An arginine stands on a helix beside the only cysteine in our target, a DUF3077 domain-containing protein from Pseudomonas. Around it lies a mostly helical site that mixes charged side chains with small, neutral ones.

Here is the target: MLKITPAQPLPTVEDSLNHAVELLRCASATAYETGDHLHGTQRDLAFAVMHLIDLARGAVEKSLDRLEA

And here is our starting antibody Fv: VH: EVQLVQSGAEVKKPGESLKISCKGSGYTLNIFEIGWVRQMPGKGLEWMGIIFLEPGITRYSPSFQGQVTISADKSITTAYLQWSSLKASDTAMYYCARTSPRIYDPFAYWGQGTLVTVSS VL: DIVMTQTPLSSPVTLGQPASISCRSSQSLLDSQGNTYLSWLQQRPGQPPRLLIYKGSKRASGVPDRFSGSGAGTDFTLKISRVEAEDVGVYYCMQDLHYTYTFGGGTKVEIK

The predicted pose of the binder on its target:
Amino acid sequence: MLKITPAQPLPTVEDSLNHAVELLRCASATAYETGDHLHGTQRDLAFAVMHLIDLARGAVEKSLDRLEA
Amino acid sequence: EVQLVQSGAEVKKPGESLKISCKGSGYTLNIFEIGWVRQMPGKGLEWMGIIFLEPGITRYSPSFQGQVTISADKSITTAYLQWSSLKASDTAMYYCARTSPRIYDPFAYWGQGTLVTVSS
Amino acid sequence: DIVMTQTPLSSPVTLGQPASISCRSSQSLLDSQGNTYLSWLQQRPGQPPRLLIYKGSKRASGVPDRFSGSGAGTDFTLKISRVEAEDVGVYYCMQDLHYTYTFGGGTKVEIK
């Protein structure tokens, strides 16, 4: 019997934005882990990156909320 | 539809090793965040740790750091929880959980649980 | 580590009457952007936990509108406006600030 694998659907804009949120969450966690192992100015810079990533994630989440409406 | 399917129940003796699994399915794009939660018989929920598969960062609760290993295989969307030497006190229900793909909300999806019984 | 304290431990309720569950965190769960990292979970007997409320007050998909969450900062409340038989179970608050998680001790809701 022939085995048939269904074709994957194309990602929607919503799918792509949700994927971006997941990547930004991963990046934020990475920056937090980095900063936790640093001292002084380097630590402050790592946490600043984390905060910038969190701001970007928030903007994408707001866009996702508008697609829901 | 996102689903988390856990490996079956285990009956083990103290000192034995164990690795249980949590397989994700039903996603359009790769999503790589899986957490593990313990529930001892008659007790509440305890967070054990979480793995971010991209880029492979694991974070543990202080209570579980060094007590278990959380790992994953991205190619099959599966996370693992592993003990090198089980204790009777490891007898518990173990759940995996992850965030929603649509809107980030913590632990929107839960596995069915894996009961681990460790007895002499 | 953020400690989550729930009250009461047990909430026996007459069918059709309201129930209210409190959760207090040892630290503010509000980030610099105004996001609240507080969720409520329901665990019916013999079942895995189920997400009810996230971001302090938003209902998860498929959750009836009789469930509502409120509060900010360190003090949070889950309300069930009219308790039904299927609401029996244990309710947990949960925080996920800074990619670590802690749960409250749980509140058992039961019909009296």

All structures and effects on binding here are computed, and none has been checked by experiment. Binder residues carry HC for heavy chain or LC for light chain, numbered sequentially along each; unprefixed residues are the target's. We compare each trial with the parent, the best design so far. Initially that is the starting Fv, which cannot be placed on the target with confidence.

## Trial 1: HC 104, LC 33

We begin with HC p.Tyr104Gly in CDR-H3 and LC p.Gln33Asn in CDR-L1, and predicted binding hardly changes. LC Asn33 hydrogen-bonds to the backbone of Asp54, while HC Gly104 finds no lasting partner. We keep the parent.

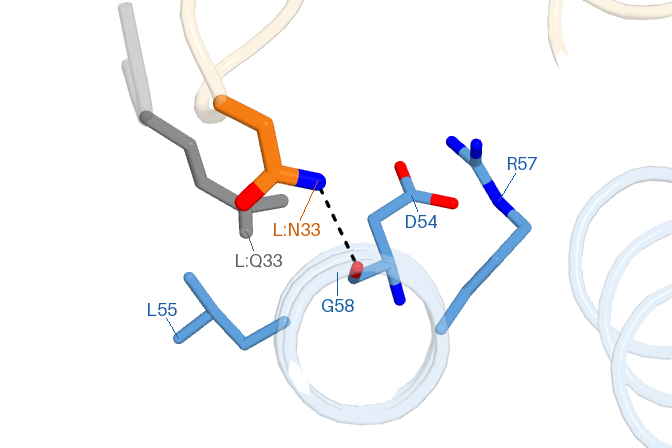
LC p.Gln33Asn is shown near Asp54 and Arg57, with the old side chain gray, the new one orange and target residues blue. These views use one predicted model apiece and draw its polar contacts as dashes; only those that persist from model to model count as bonds in the text.

## Trial 2: Serine at HC 104

Pairing LC p.Gln33Asn with HC p.Tyr104Ser is also predicted to be neutral. The placement stays uncertain, so we have no contacts to interpret.

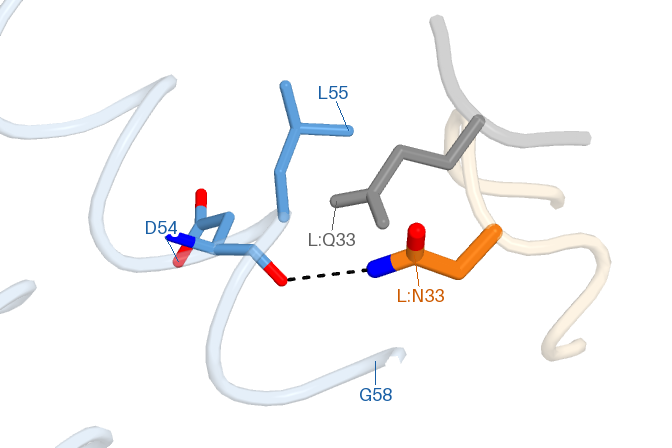
LC p.Gln33Asn appears with Asp54, Leu55 and Gly58.

## Trial 3: HC 59 and 100, LC 99

HC p.Arg59Leu in CDR-H2, HC p.Ser100Gly in CDR-H3 and LC p.Tyr99Thr in CDR-L3 leave expected affinity about level. HC Leu59 rests against Glu33, LC Thr99 grazes Arg25 and Ala29, and HC Gly100 holds no consistent contact.

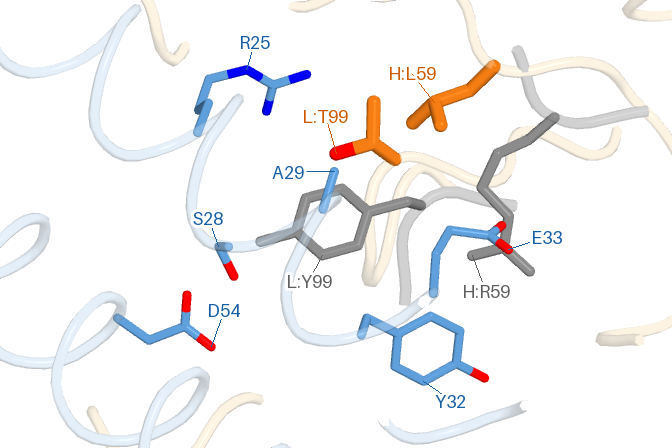
LC p.Tyr99Thr and HC p.Arg59Leu are shown with Arg25, Ala29, Tyr32 and Glu33.

## Trial 4: HC 33 and 104

For HC p.Glu33Asn in CDR-H1 with HC p.Tyr104Asp, the predicted effect is neutral. HC Asn33 brushes Arg25 and Cys26. HC Asp104 forms salt bridges with Arg25 and Arg57 but also lies near Glu61, so repulsion may offset the attraction.

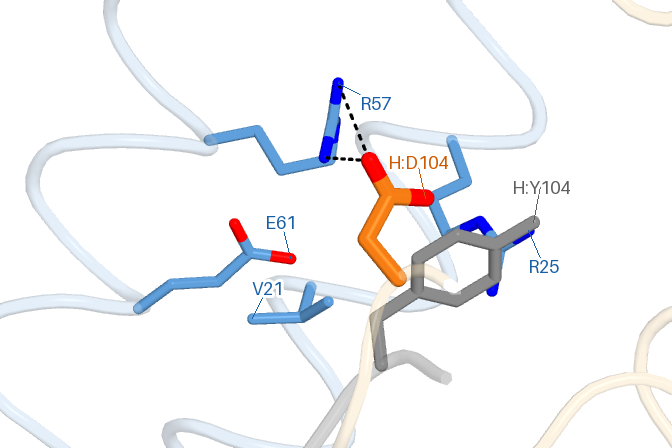
HC p.Tyr104Asp appears among Val21, Arg25, Arg57 and Glu61.

## Trial 5: HC 30 and 31

Two CDR-H1 mutations, HC p.Asn30Ser and HC p.Ile31Tyr, make little difference to predicted binding. Even with a new aromatic ring, the Fv has no reliable position.

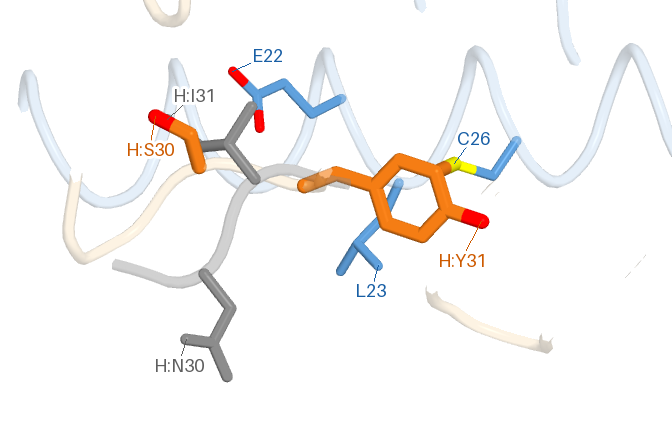
HC p.Asn30Ser and HC p.Ile31Tyr are drawn with Glu22, Leu23 and Cys26.

## Trial 6: HC 30, 31 and 103

Combining HC p.Asn30His and HC p.Ile31Tyr with HC p.Ile103Leu in CDR-H3 leaves expected affinity essentially unchanged. Again, the complex is too uncertain to explain the result.

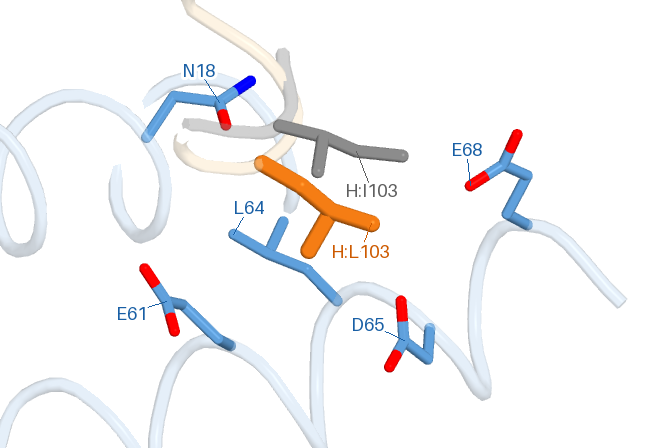
HC p.Ile103Leu is shown with Asn18, Glu61, Leu64 and Asp65.

## Trial 7: LC 96 and 99

In CDR-L3, LC p.Asp96Gly and LC p.Tyr99Asp are predicted neither to strengthen nor to weaken binding. LC Asp99 pairs with Arg25 and Arg57, while LC Gly96 has no stable partner. As in trial 4, bridging these arginines is not enough, and our parent is still the starting Fv.

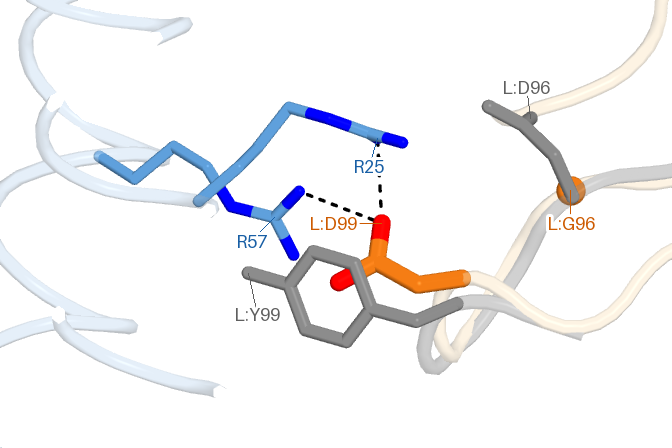
LC p.Tyr99Asp and LC p.Asp96Gly appear with Arg25 and Arg57, the old binder overlaid on the new pose.

## Trial 8: HC 55, LC 33

HC p.Pro55Asn in CDR-H2, together with LC p.Gln33Asn, is predicted to strengthen binding. HC Asn55 lies against Cys26 and hydrogen-bonds to Thr30, something proline's side chain cannot do. LC Asn33 meets Leu55 and Gly58 and makes a backbone hydrogen bond with Lys62.

The LC mutation brings no gain in trials 1 and 2, which suggests a role for HC Asn55, but those trials also alter HC 104, so we cannot separate the effects. Both mutations go forward.

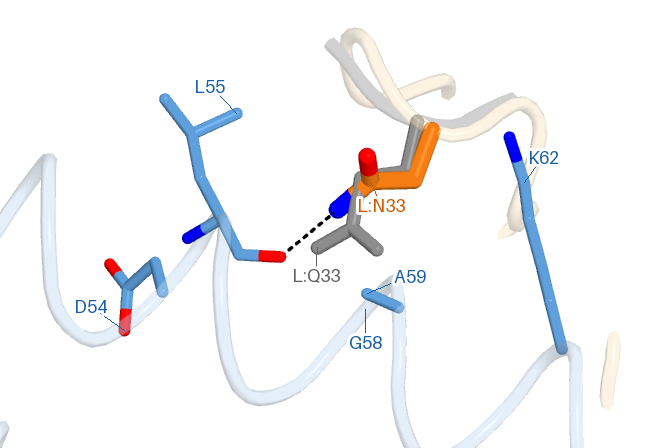
LC p.Gln33Asn is shown with Leu55, Gly58 and Lys62, the old binder overlaid on the new pose.

## Trial 9: HC 101, LC 58

With HC p.Pro101Val in CDR-H3 and LC p.Lys58Asp in CDR-L2, predicted binding holds steady. In the parent, HC Pro101 grazes Asn18 and LC Lys58 forms a salt bridge with Asp65; neither replacement keeps a regular contact. That bridge may therefore contribute little. The parent stays.

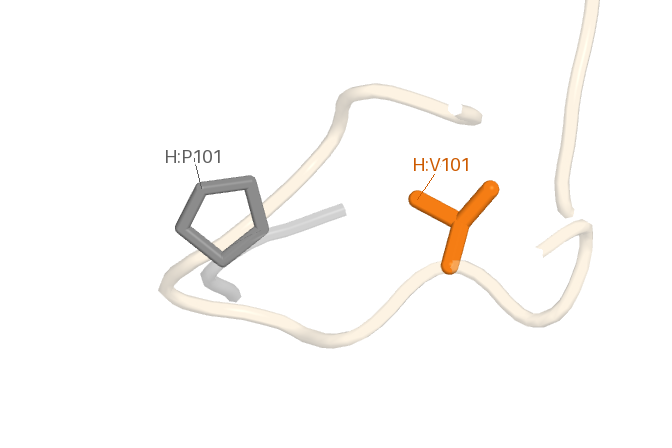
HC p.Pro101Val is shown with the old binder overlaid on the new pose and no target residue near enough to draw.

## Trial 10: LC 37 and 99

LC p.Tyr37Asp in CDR-L1 and LC p.Tyr99Phe are expected to enhance affinity greatly. Both tyrosines hydrogen-bond to Arg57 in the parent, and both bonds disappear. LC Asp37 has no lasting contact, while the ring at LC 99 moves from Arg25 and Ser28 to Ser28 and Ala29.

Notice that the whole pose shifts, giving HC Arg59 a salt bridge with Asp36 and LC Ser32 a hydrogen bond to His51. Perhaps releasing Arg57 lets the Fv settle better, with phenylalanine covering small side chains. We carry the pair forward without crediting either alone.

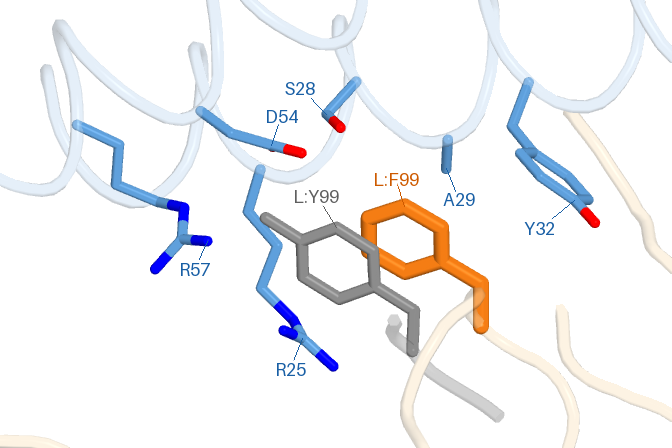
LC p.Tyr99Phe appears with Arg25, Ser28, Ala29 and Arg57.

## Trial 11: HC 31 and 103

HC p.Ile31Phe with HC p.Ile103Leu is predicted to impair binding. HC Phe31 reaches His19, where isoleucine has no steady partner, and HC 103 trades Glu61 for Val21, Glu22 and Arg25. The light chain gains contacts too, but HC Ile57 leaves Thr30 and HC Tyr104 leaves Glu22. Those losses may outweigh the gains, though the contacts do not settle it. We keep the parent.

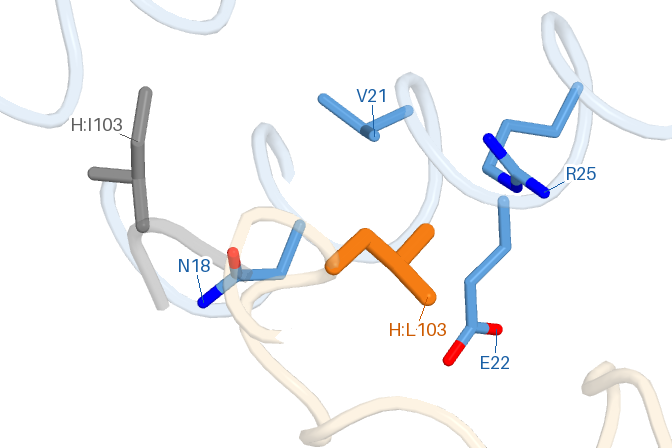
HC p.Ile103Leu is drawn with Val21, Glu22 and Arg25, the old binder overlaid on the new pose.

## Trial 12: HC 57 and 105, LC 35

HC p.Ile57Val in CDR-H2, HC p.Asp105Gly in CDR-H3 and LC p.Asn35Tyr in CDR-L1 are predicted to boost binding. The smaller HC Val57 keeps Thr30 and adds Ala29. LC Tyr35 hydrogen-bonds to Asp65, whereas the shorter asparagine has no regular partner. HC 105 makes no stable contact before or after.

The pose moves again. HC Phe32 meets His19, and Glu22 gains a salt bridge from HC Arg98 and a hydrogen bond from HC Ser100. In exchange, HC Asn55 leaves Cys26, HC Tyr104 leaves Glu22 and LC Ser32 loses its bond to His51. Removing an acid from CDR-H3 may ease its approach to Glu22, but no mutation is tested alone. All three enter the parent.

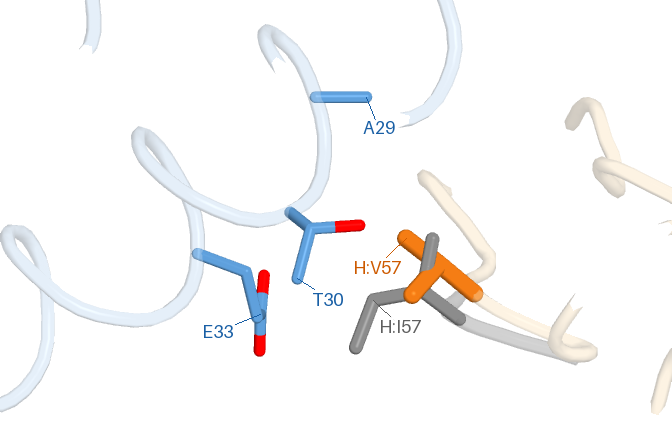
HC p.Ile57Val is shown with Ala29, Thr30 and Glu33.

## Trial 13: HC 33 and 52

For HC p.Glu33Asp and the CDR-H2 mutation HC p.Phe52Trp, the predicted effect is negative. Either acid at HC 33 pairs with Arg25 while lying near the like charge of Glu22. HC Trp52 keeps Cys26 and Ala29 but loses Arg25, which also loses its hydrogen bond from LC Tyr101, and LC Asn33 slips off Gly58. The larger ring may disturb the fit around the arginine. Neither mutation is kept.

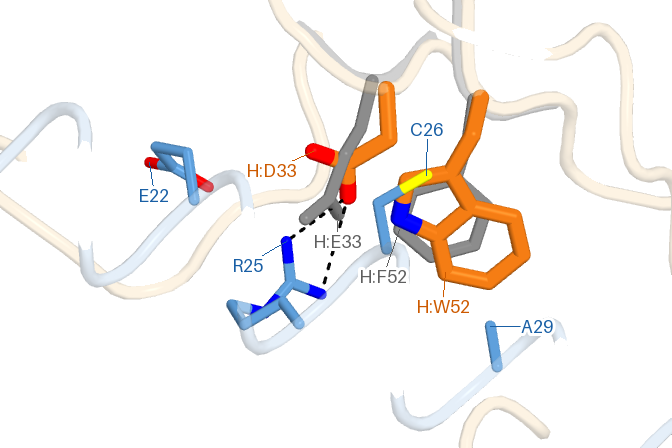
HC p.Phe52Trp and HC p.Glu33Asp appear with Glu22, Arg25, Cys26 and Ala29.

## Trial 14: HC 54 and 103

HC p.Glu54Phe in CDR-H2, with HC p.Ile103Leu, is expected to reduce affinity. HC Phe54 extends the glutamate's Leu23 contact to His19, Glu22 and Cys26, and HC 103 stays against Asn18. HC Glu33 gains packing against Arg25, but HC Arg102 comes off Glu22. The contacts give no clear explanation, and the parent stands.

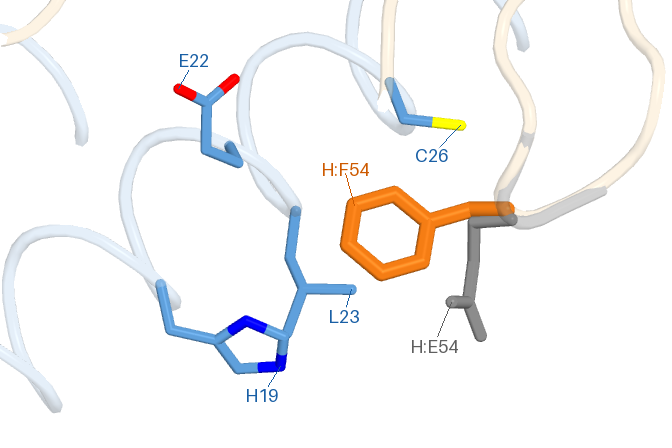
HC p.Glu54Phe is drawn with His19, Glu22, Leu23 and Cys26.

## Trial 15: HC 100, LC 32

HC p.Ser100Val and the CDR-L1 mutation LC p.Ser32Ile are predicted to diminish binding. LC Ile32 leans on His51 and Leu55, where serine only brushes Asp54, and CDR-L3 gains contact with Tyr32. But valine has no hydroxyl, so the HC 100 hydrogen bond to Glu22 goes, and HC Arg102 lets go of Asn18 and Val21. These losses plausibly cost more than the new packing returns. We drop both mutations.

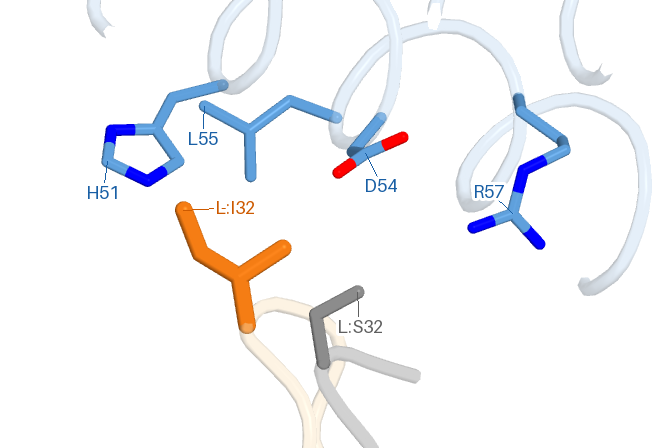
LC p.Ser32Ile is shown with His51, Asp54 and Leu55.

## Trial 16: HC 27, 32 and 100

HC p.Tyr27Ser and HC p.Phe32Tyr in CDR-H1, with HC p.Ser100Thr, are predicted to weaken binding. HC 27 loses a faint contact with Gln8. HC Tyr32 merely skims Glu22, whereas phenylalanine rests on both it and His19. HC Thr100 touches Glu22 without the hydrogen bond, and HC Arg102 leaves Val21 and Glu22. Despite added packing at Arg25 and Cys26, a looser hold around Glu22 may be responsible. The parent remains.

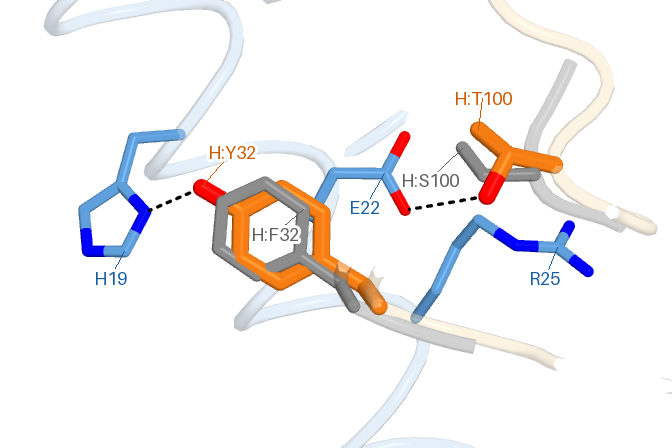
HC p.Phe32Tyr and HC p.Ser100Thr appear with His19, Glu22 and Arg25.

## Trial 17: HC 32, LC 33 and 35

For HC p.Phe32Asn, LC p.Asn33Arg and the reversion LC p.Tyr35Asn, the predicted effect is strongly negative. HC Asn32 touches Glu22 and bonds to its backbone but gives up His19, which HC Leu29 now meets. LC Arg33 turns a hydrogen bond with Glu61 into a salt bridge, yet leaves Gly58 and brings positive charge near Arg57. LC Asn35 loses the bond to Asp65, and HC Arg102 again leaves Glu22. Any of these could contribute, and we keep the parent.

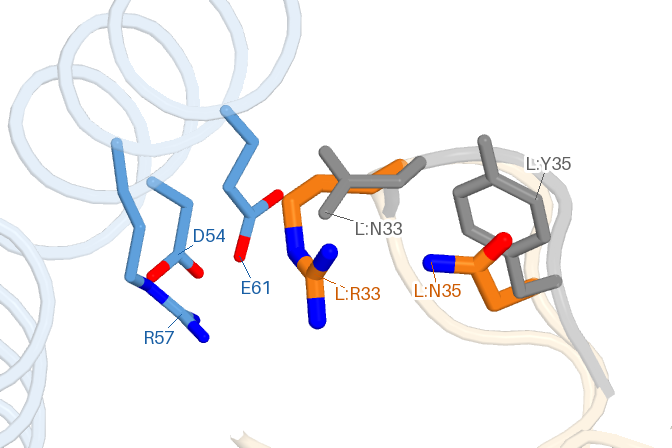
LC p.Asn33Arg and LC p.Tyr35Asn are shown with Asp54, Arg57 and Glu61, the old binder overlaid on the new pose.

## What the predictions favor

Our best design comes from trial 12 and is predicted to bind far better than the start, with a confidently modelled interface. It carries HC p.Pro55Asn, HC p.Ile57Val, HC p.Asp105Gly, LC p.Gln33Asn, LC p.Asn35Tyr, LC p.Tyr37Asp and LC p.Tyr99Phe.

Here is its sequence: VH: EVQLVQSGAEVKKPGESLKISCKGSGYTLNIFEIGWVRQMPGKGLEWMGIIFLENGVTRYSPSFQGQVTISADKSITTAYLQWSSLKASDTAMYYCARTSPRIYGPFAYWGQGTLVTVSS VL: DIVMTQTPLSSPVTLGQPASISCRSSQSLLDSNGYTDLSWLQQRPGQPPRLLIYKGSKRASGVPDRFSGSGAGTDFTLKISRVEAEDVGVYYCMQDLHFTYTFGGGTKVEIK

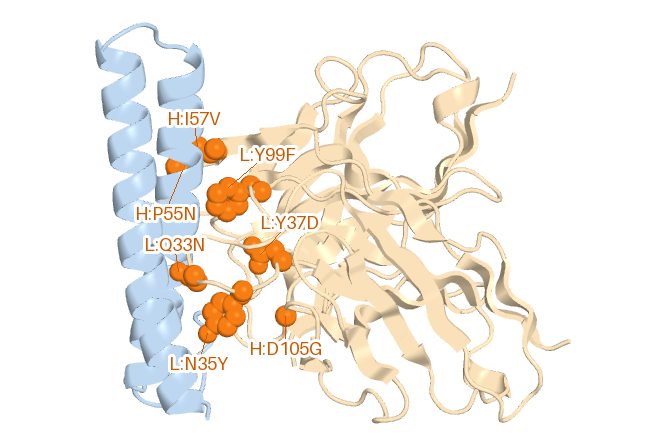
The final complex shows the target in pale blue, the binder in pale orange and side chains that differ from the start as orange spheres.

So what does this target want? Around Arg25, the predictions favor phenyl rings at HC 52 and LC 99, an acid at HC 33 and a hydrogen bond from LC Tyr101. The small Ala29 and Thr30 suit compact partners, with HC Val57 packing against both and HC Asn55 bonding to the threonine.

The target's acids call for basic or hydrogen-bonding side chains: HC Arg98 and HC Ser100 for Glu22, LC Asn33 for Glu61, LC Tyr35 and LC Lys55 for Asp65, and HC Arg102 for Glu68. That binder arginine also spans Asn18, Val21 and Glu22, while HC Phe32 covers His19 and Glu22.

Because the mutations come in groups, our cautions are inferences. In this pose, the predictions argue against bulkier rings at HC 52 or HC 54, branched side chains at HC 100, leucine at HC 103, arginine at LC 33 and replacing HC Phe32. Above all, they favor preserving the contacts around Glu22 and Arg25 over adding hydrophobic bulk.